# Shaping a minibinder against a rhodanese domain protein

The binder covers a largely helical surface, with adjoining strands and loops, on a rhodanese domain-containing protein from Sordariales. Nonpolar side chains lie there among charged and polar ones.

Target sequence: MGVHVHEHCLKMARREDGTPWWSAFPEPSSSPVKITWSEVARLLQDRDQSQPREFLLVDTRRTDCIGGTIQGSLNIPAHSFYLMRVMLYDLCKQAGIKRIVFYCGSSNGRGPRCAAWMQDYINSVSDGSGSDYESDSGCSAEMTTQVMVGGIRGWVKAYGGEMMEGYDEKTWEHPKPDEETY

The starting binder, with 68 residues in four helices: EEKKKKAIKLFADMLKSPTNKEQLKIVFKLIEDEFEELIEKDPEFFIKNEKEFKDKFLELFKKLLKKK

Structure prediction before any mutation:
Amino acid sequence: MGVHVHEHCLKMARREDGTPWWSAFPEPSSSPVKITWSEVARLLQDRDQSQPREFLLVDTRRTDCIGGTIQGSLNIPAHSFYLMRVMLYDLCKQAGIKRIVFYCGSSNGRGPRCAAWMQDYINSVSDGSGSDYESDSGCSAEMTTQVMVGGIRGWVKAYGGEMMEGYDEKTWEHPKPDEETY
Amino acid sequence: EEKKKKAIKLFADMLKSPTNKEQLKIVFKLIEDEFEELIEKDPEFFIKNEKEFKDKFLELFKKLLKKK
Repeated sequence: MGVHVHEHCLKMARREDGTPWWSAFPEPSSSPVKITWSEVARLLQDRDQSQPREFLLVDTRRTDCIGGTIQGSLNIPAHSFYLMRVMLYDLCKQAGIKRIVFYCGSSNGRGPRCAAWMQDYINSVSDGSGSDYESDSGCSAEMTTQVMVGGIRGWVKAYGGEMMEGYDEKTWEHPKPDEETY
Repeated sequence: EEKKKKAIKLFADMLKSPTNKEQLKIVFKLIEDEFEELIEKDPEFFIKNEKEFKDKFLELFKKLLKKK
């Protein structure tokens, strides 16, 4: 039943030649730091809501981005993320956001890949003196990426709809397949 | 360029503001929807022309903010 509804989603998960969607983009090299959903919950609970947030949650789901998202998440589907990474860096740097936490359904594919792409870019900008010329780096980047282990599925199992926006219990009674597993 | 830096500052200010977070999510979704098809058709073009991708992103972002 749900397979027919996801026919377009499965098509977007694979290129027309049958290769994985990520084959269109460079392979990432970084190994992003893992963070637990309890640590993410602590970030949300300890935050002074009258102050600008110093971390950003990025939900990399696309067609399975239903049933709600963790509070304050910015949804950037993994299929579009590689090209968005440069803009996201500029925004986070300007906003003073130093911690970017990625997740997807299970955080086994999409989240880790996006976090690695972002970390590679952050590293490349921090090492912007890749030329022979020593740079005056008075503002070295302190930005780092993390992956929330277990993804939003793990979050719902641990916290139900707590600290979520748009939570829909019926969605989680019959969760959609993780796009990455396809 | 100076217009690009100004647009980034406006976007970052929205990211900082609690009252503008929902507008930011909407703007990102609209932009991502526009680019999803373009990226699927020819991702190598945008990888090789990242400046054009950023310029299109900022152009759409400014257009959506001009509602006020």

Every structure here, and every verdict on binding, is computed rather than measured. Each variant modifies the incumbent, the best design so far. Target residues are marked as such, and all others are the binder's.

## 1. S17N, K25Q, K54L

Q: What do S17N, K25Q and K54L do to binding?

A: Predicted binding becomes stronger, and this variant is the new incumbent. In helix 2, K25 forms a salt bridge with target E165, whereas Q25 lies against target L74 and N75 and hydrogen-bonds to the latter's backbone. In helix 4, L54 gives up lysine's salt bridge with target D90 but stays against target V86 and M87, nonpolar neighbours that plausibly suit leucine. Loop position 17 makes no lasting contact either way. No single change can take the credit.

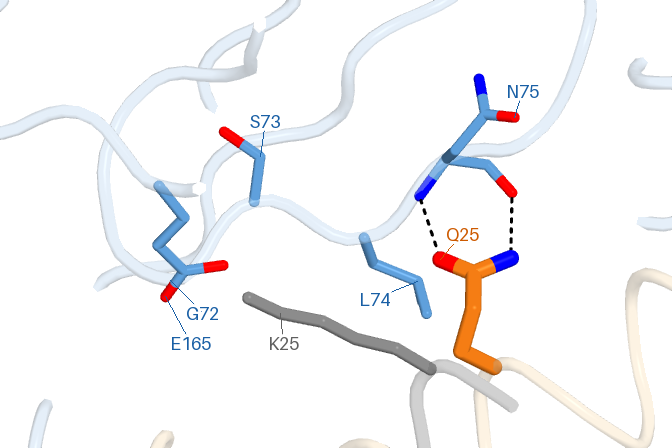
K25Q, with the old side chain in gray, the new one in orange, and target residues including L74, N75 and E165 in blue. Dashes in these pictures mark polar contacts in a single prediction; the text counts only contacts that most of the models share.

## 2. K21N

Q: Could you say whether K21N is a favourable change?

A: Yes, it is predicted to be favourable, and it is kept. The loop lysine pairs with target E165 and hydrogen-bonds to the backbone of target S73. Asparagine drops the salt bridge but bonds to target R53 and the backbone of target G72 and S73. The backbone at L15 and K16 also gains bonds to target R53, suggesting that the short amide helps this region settle.

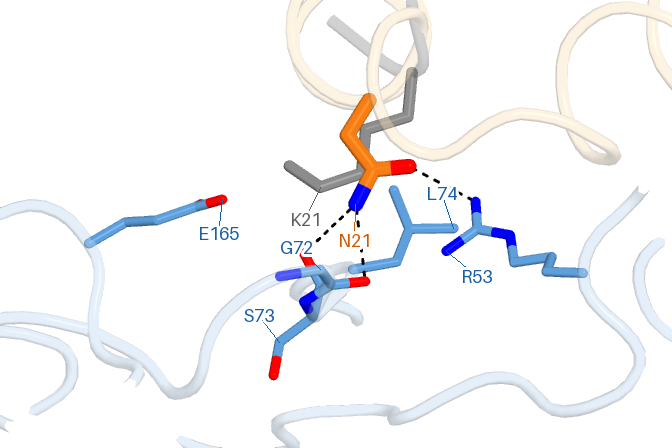
K21N beside target R53, G72, S73 and E165.

## 3. E32V, L58F, L60I

Q: After E32V, L58F and L60I, how well does the binder bind?

A: About as well as before, by prediction, so the incumbent stays. In helix 2, V32 keeps glutamate's contact with target P77 and adds target S80 and M84. In helix 4, F58 meets target M87 as leucine does, and position 60 has no steady partner. Extra contact need not bring a net gain.

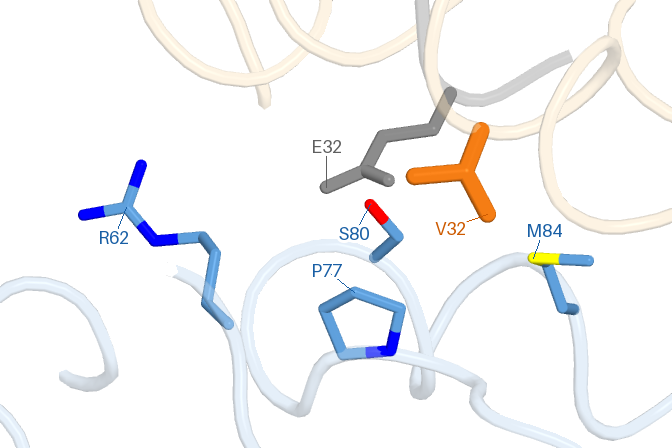
E32V near target P77, S80 and M84.

## 4. I8K, A12L, F28L

Q: What consequence do I8K, A12L and F28L have for binding?

A: Predicted binding becomes far weaker, and the changes are dropped. In the incumbent's helix 1, I8 grazes target D90 and L91, while A12 nestles against target L91, Q94 and A95. F28 in helix 2 covers target L74, I76 and M84. The variant cannot be placed reliably on the target, so its contacts are unknown. Crowding at 12 and lost nonpolar bulk at 28 are possible causes.

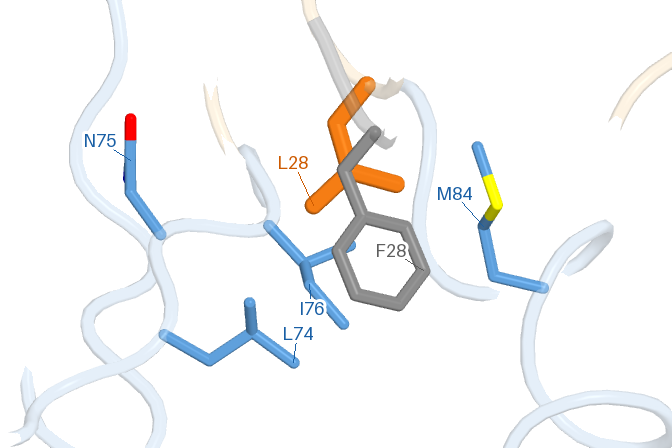
F28L with target L74, I76 and M84.

## 5. E2S, K9E, E50P

Q: Do E2S, K9E and E50P favour binding?

A: Together they are predicted to be neutral, and the incumbent stands. Proline in helix 4 removes the salt bridge from E50 to target R85. In helix 1, position 2 still has no steady contact, and position 9 only brushes target Q94 with either charge. The contacts do not explain why losing the bridge carries no net cost.

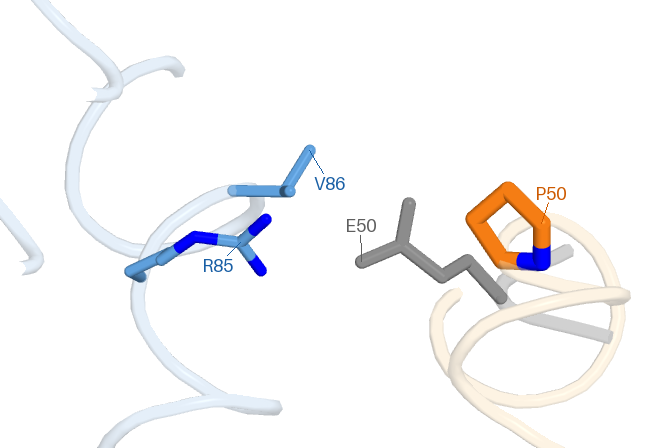
E50P beside target R85 and V86.

## 6. L15W, I47Y, F57L

Q: How well does the binder hold after L15W, I47Y and F57L?

A: It is expected to hold far less well, so none is kept. In the incumbent, L15 of helix 1 sits among target L56, L91, C92 and I97. I47 of helix 3 touches target F25 and Y82, and F57 of helix 4 rests on target M87. The variant yields no trustworthy placement. Tryptophan may overfill the site around L15, but the other changes could also be responsible.

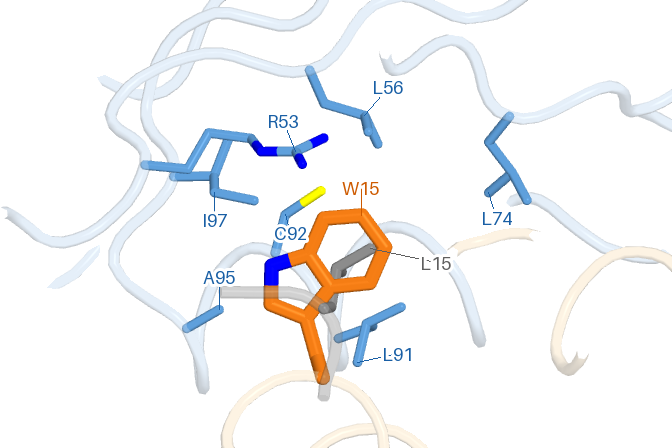
L15W among target L56, L91, C92 and I97.

## 7. K9N, P18G, L54W

Q: What effect do K9N, P18G and L54W have?

A: Computed binding becomes much weaker, and the incumbent remains. N9 turns a glancing contact with target Q94 into a hydrogen bond, and W54 meets target M87 as leucine does. In the loop, however, P18 presses against target R47 and R53, which G18 hardly reaches, and N21 loses its bond to target R53. Flexible glycine may loosen the loop, though tryptophan's bulk could also matter.

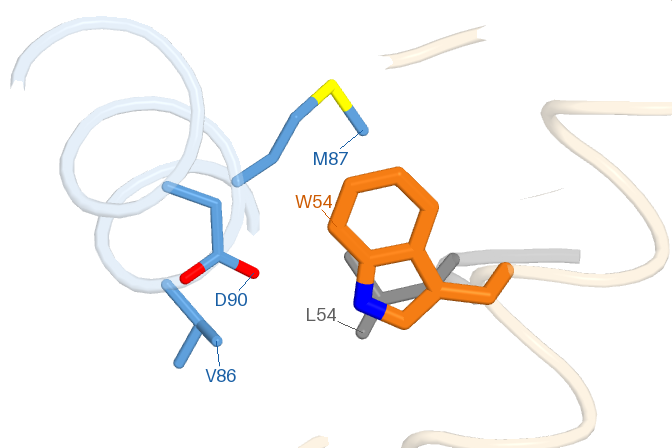
L54W near target V86, M87 and D90.

## 8. I8K, F11M, E32V

Q: Would you call I8K, F11M and E32V favourable?

A: Yes, predicted binding improves, and all three are carried forward. Where I8 only skims the surface, K8 lies along target M87 and forms a salt bridge with target D90, using both its hydrocarbon stem and its charged tip. M11, also in helix 1, preserves phenylalanine's contact with target L91. V32 keeps target P77 and adds target M84. The credit cannot be divided, but I8K now looks an unlikely cause of the loss in variant 4.

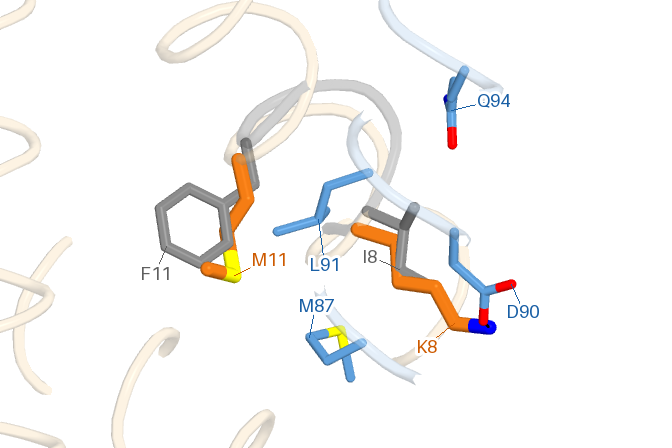
I8K and F11M facing target M87, D90 and L91.

## 9. I47K

Q: After I47K, how well does the binder bind?

A: Less well, according to the prediction, so I47 stays. Isoleucine rests against the ring of target F25, while lysine merely grazes target A24 and L83. Nearby P43 loses target F25 too. This part of helix 3 appears to need a nonpolar partner for that ring.

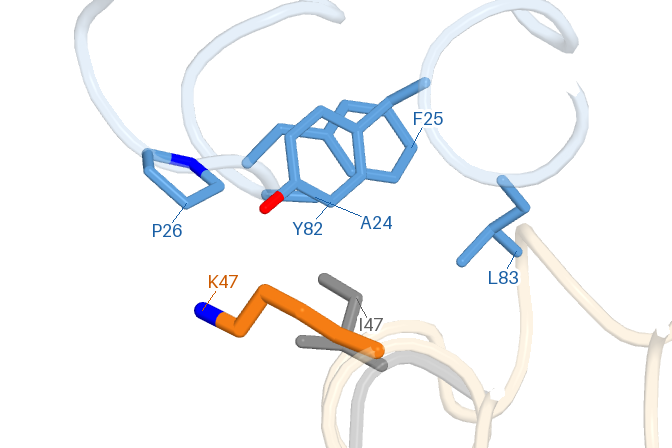
I47K near target A24, F25 and L83.

## 10. K9Q, E36A, L58V

Q: What follows for binding from K9Q, E36A and L58V?

A: Modelled binding becomes stronger, giving a new incumbent. Q9 hydrogen-bonds to target Q94, which lysine only brushes. In helix 2, A36 gives up glutamate's salt bridge with target R62 and lightly touches target R62 and S80. V58 trades leucine's firmer contact with target M87 for faint ones with target M87 and Y133. The paired amides may help, but the contacts show no clear benefit from the smaller side chains.

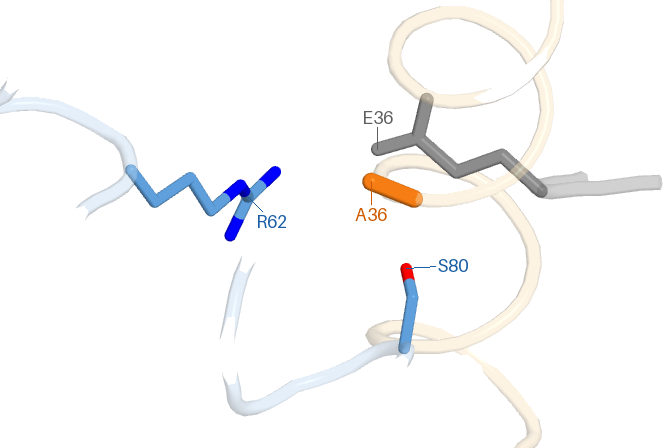
E36A beside target R62 and S80.

## 11. E50P

Q: Is E50P on its own a favourable change?

A: No, it is predicted to be strongly unfavourable, and E50 stays. The salt bridge with target R85 disappears, proline finds no steady partner, and the binder shifts on the target. Variant 5 loses the same bridge without net harm, so the cost seems to depend on the surrounding sequence. This incumbent may rely more on the bridge, or tolerate proline's constrained backbone less well.

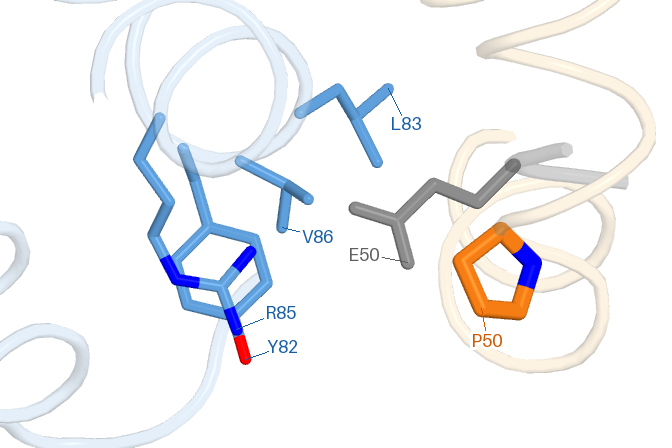
E50P with target Y82, L83, R85 and V86.

## 12. F28L, L54K, V58F

Q: How does the binder fare after F28L, L54K and V58F?

A: It is expected to bind far less well, and the incumbent holds. F28 spans target L74 and I76, but L28 reaches only the former. L54 sits against target V86, M87 and Y133, whereas K54 just skims the first two. F58 loses valine's light contacts. Thinner nonpolar coverage is a likely cause, although this variant cannot show which loss matters most.

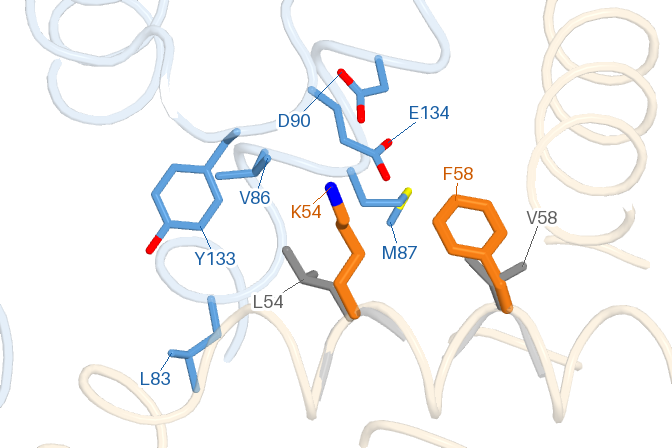
L54K and V58F near target V86, M87 and Y133.

## 13. A12L, V58F, L64Y

Q: What consequence do A12L, V58F and L64Y have?

A: Predicted binding becomes far weaker, so all are discarded. L12 adds target L91 to alanine's contacts with target Q94 and A95. Meanwhile Q9 loses its bond to target Q94, and L15 loses target L74 and C92. F58 meets target M87 more fully than valine does, and position 64 in helix 4 remains without steady contact. Leucine may wedge helix 1 out of place, which would also fit variant 4, but neither variant isolates A12L.

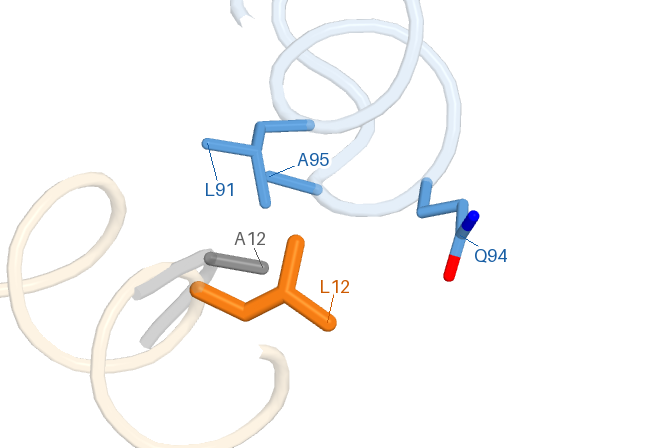
A12L facing target L91, Q94 and A95.

## 14. F28L

Q: Could you say whether F28L alone favours binding?

A: No, it is computed to be very unfavourable, and F28 is retained. Leucine keeps target L74 but exchanges target I76 for target M84. The binder moves, and K29 loses its hydrogen bond to target N75. The broad aromatic ring probably seats helix 2 on this strand in a way leucine cannot. That could also account for much of the loss in variants 4 and 12.

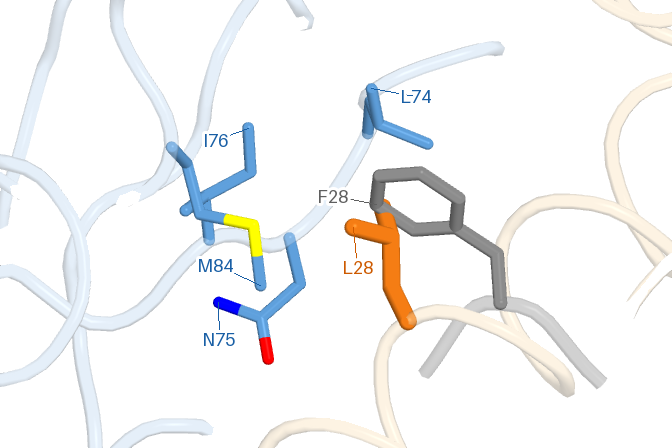
F28L beside target L74, N75, I76 and M84.

## 15. A36E, E50P, L54K

Q: After A36E, E50P and L54K, how well does the binder bind?

A: Far less well, by prediction, and the incumbent stays. The binder shifts, and E36 meets target M12 in place of alanine's light contacts with target R62 and S80. P50 loses the bridge to target R85 and only brushes target D132. K54 keeps target V86 and M87 and pairs with target D90, but loses target Y133. E50P alone causes a large predicted loss in this incumbent, so the other changes cannot be judged here.

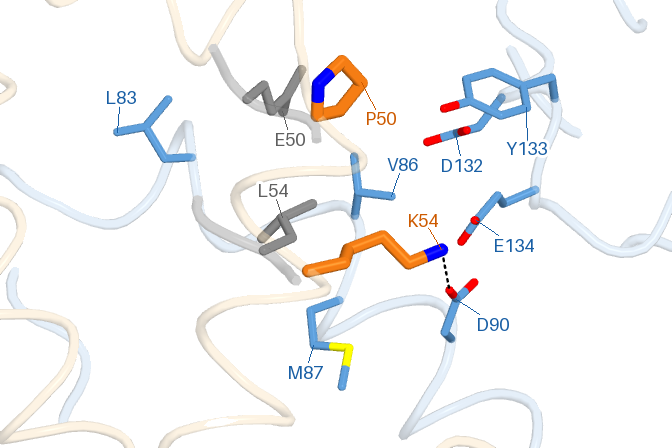
L54K and E50P near target V86, M87, D90, D132 and Y133.

## The resulting design

The best design is variant 10, predicted to bind far better than the start. It carries I8K, K9Q, F11M, S17N, K21N, K25Q, E32V, E36A, K54L and L58V, and its interface is modelled with confidence.

Final sequence: EEKKKKAKQLMADMLKNPTNNEQLQIVFKLIVDEFAELIEKDPEFFIKNEKEFLDKFVELFKKLLKKK

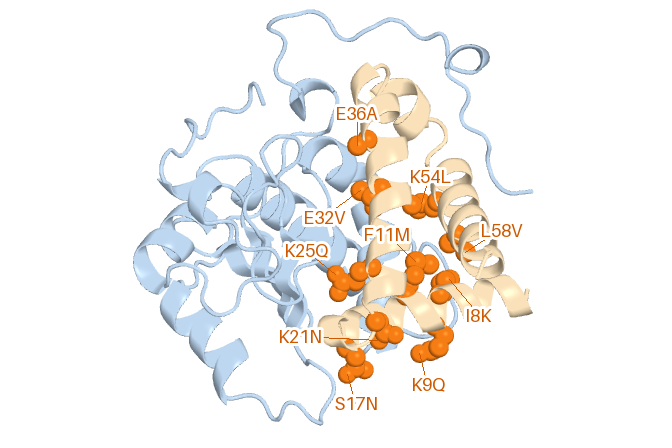
The final complex, with the target in pale blue, the binder in pale orange, and side chains that differ from the start as orange spheres.

## What this target wants

The predictions favour a broad nonpolar face. The clearest cases are an aromatic ring at 28, over target L74 and I76, and a hydrophobic side chain at 47, against target F25. L15 fits among target L56, L74, L91 and C92, while I39, F46, F53, L54 and F57 cover target L83, M84, V86 and M87.

Around that face they favour matched polar groups. Single changes support asparagine at 21 and, in the final sequence, glutamate at 50 opposite target R85. Lysine at 8 for target D90, glutamine at 9 for target Q94, valine at 32 for target P77 and leucine at 54 have support only from combined changes.

They disfavour leucine at 28, lysine at 47 and, in the final sequence, proline at 50. Less certainly, they also argue against extra bulk at 12, 15 or 54, and against glycine in place of P18.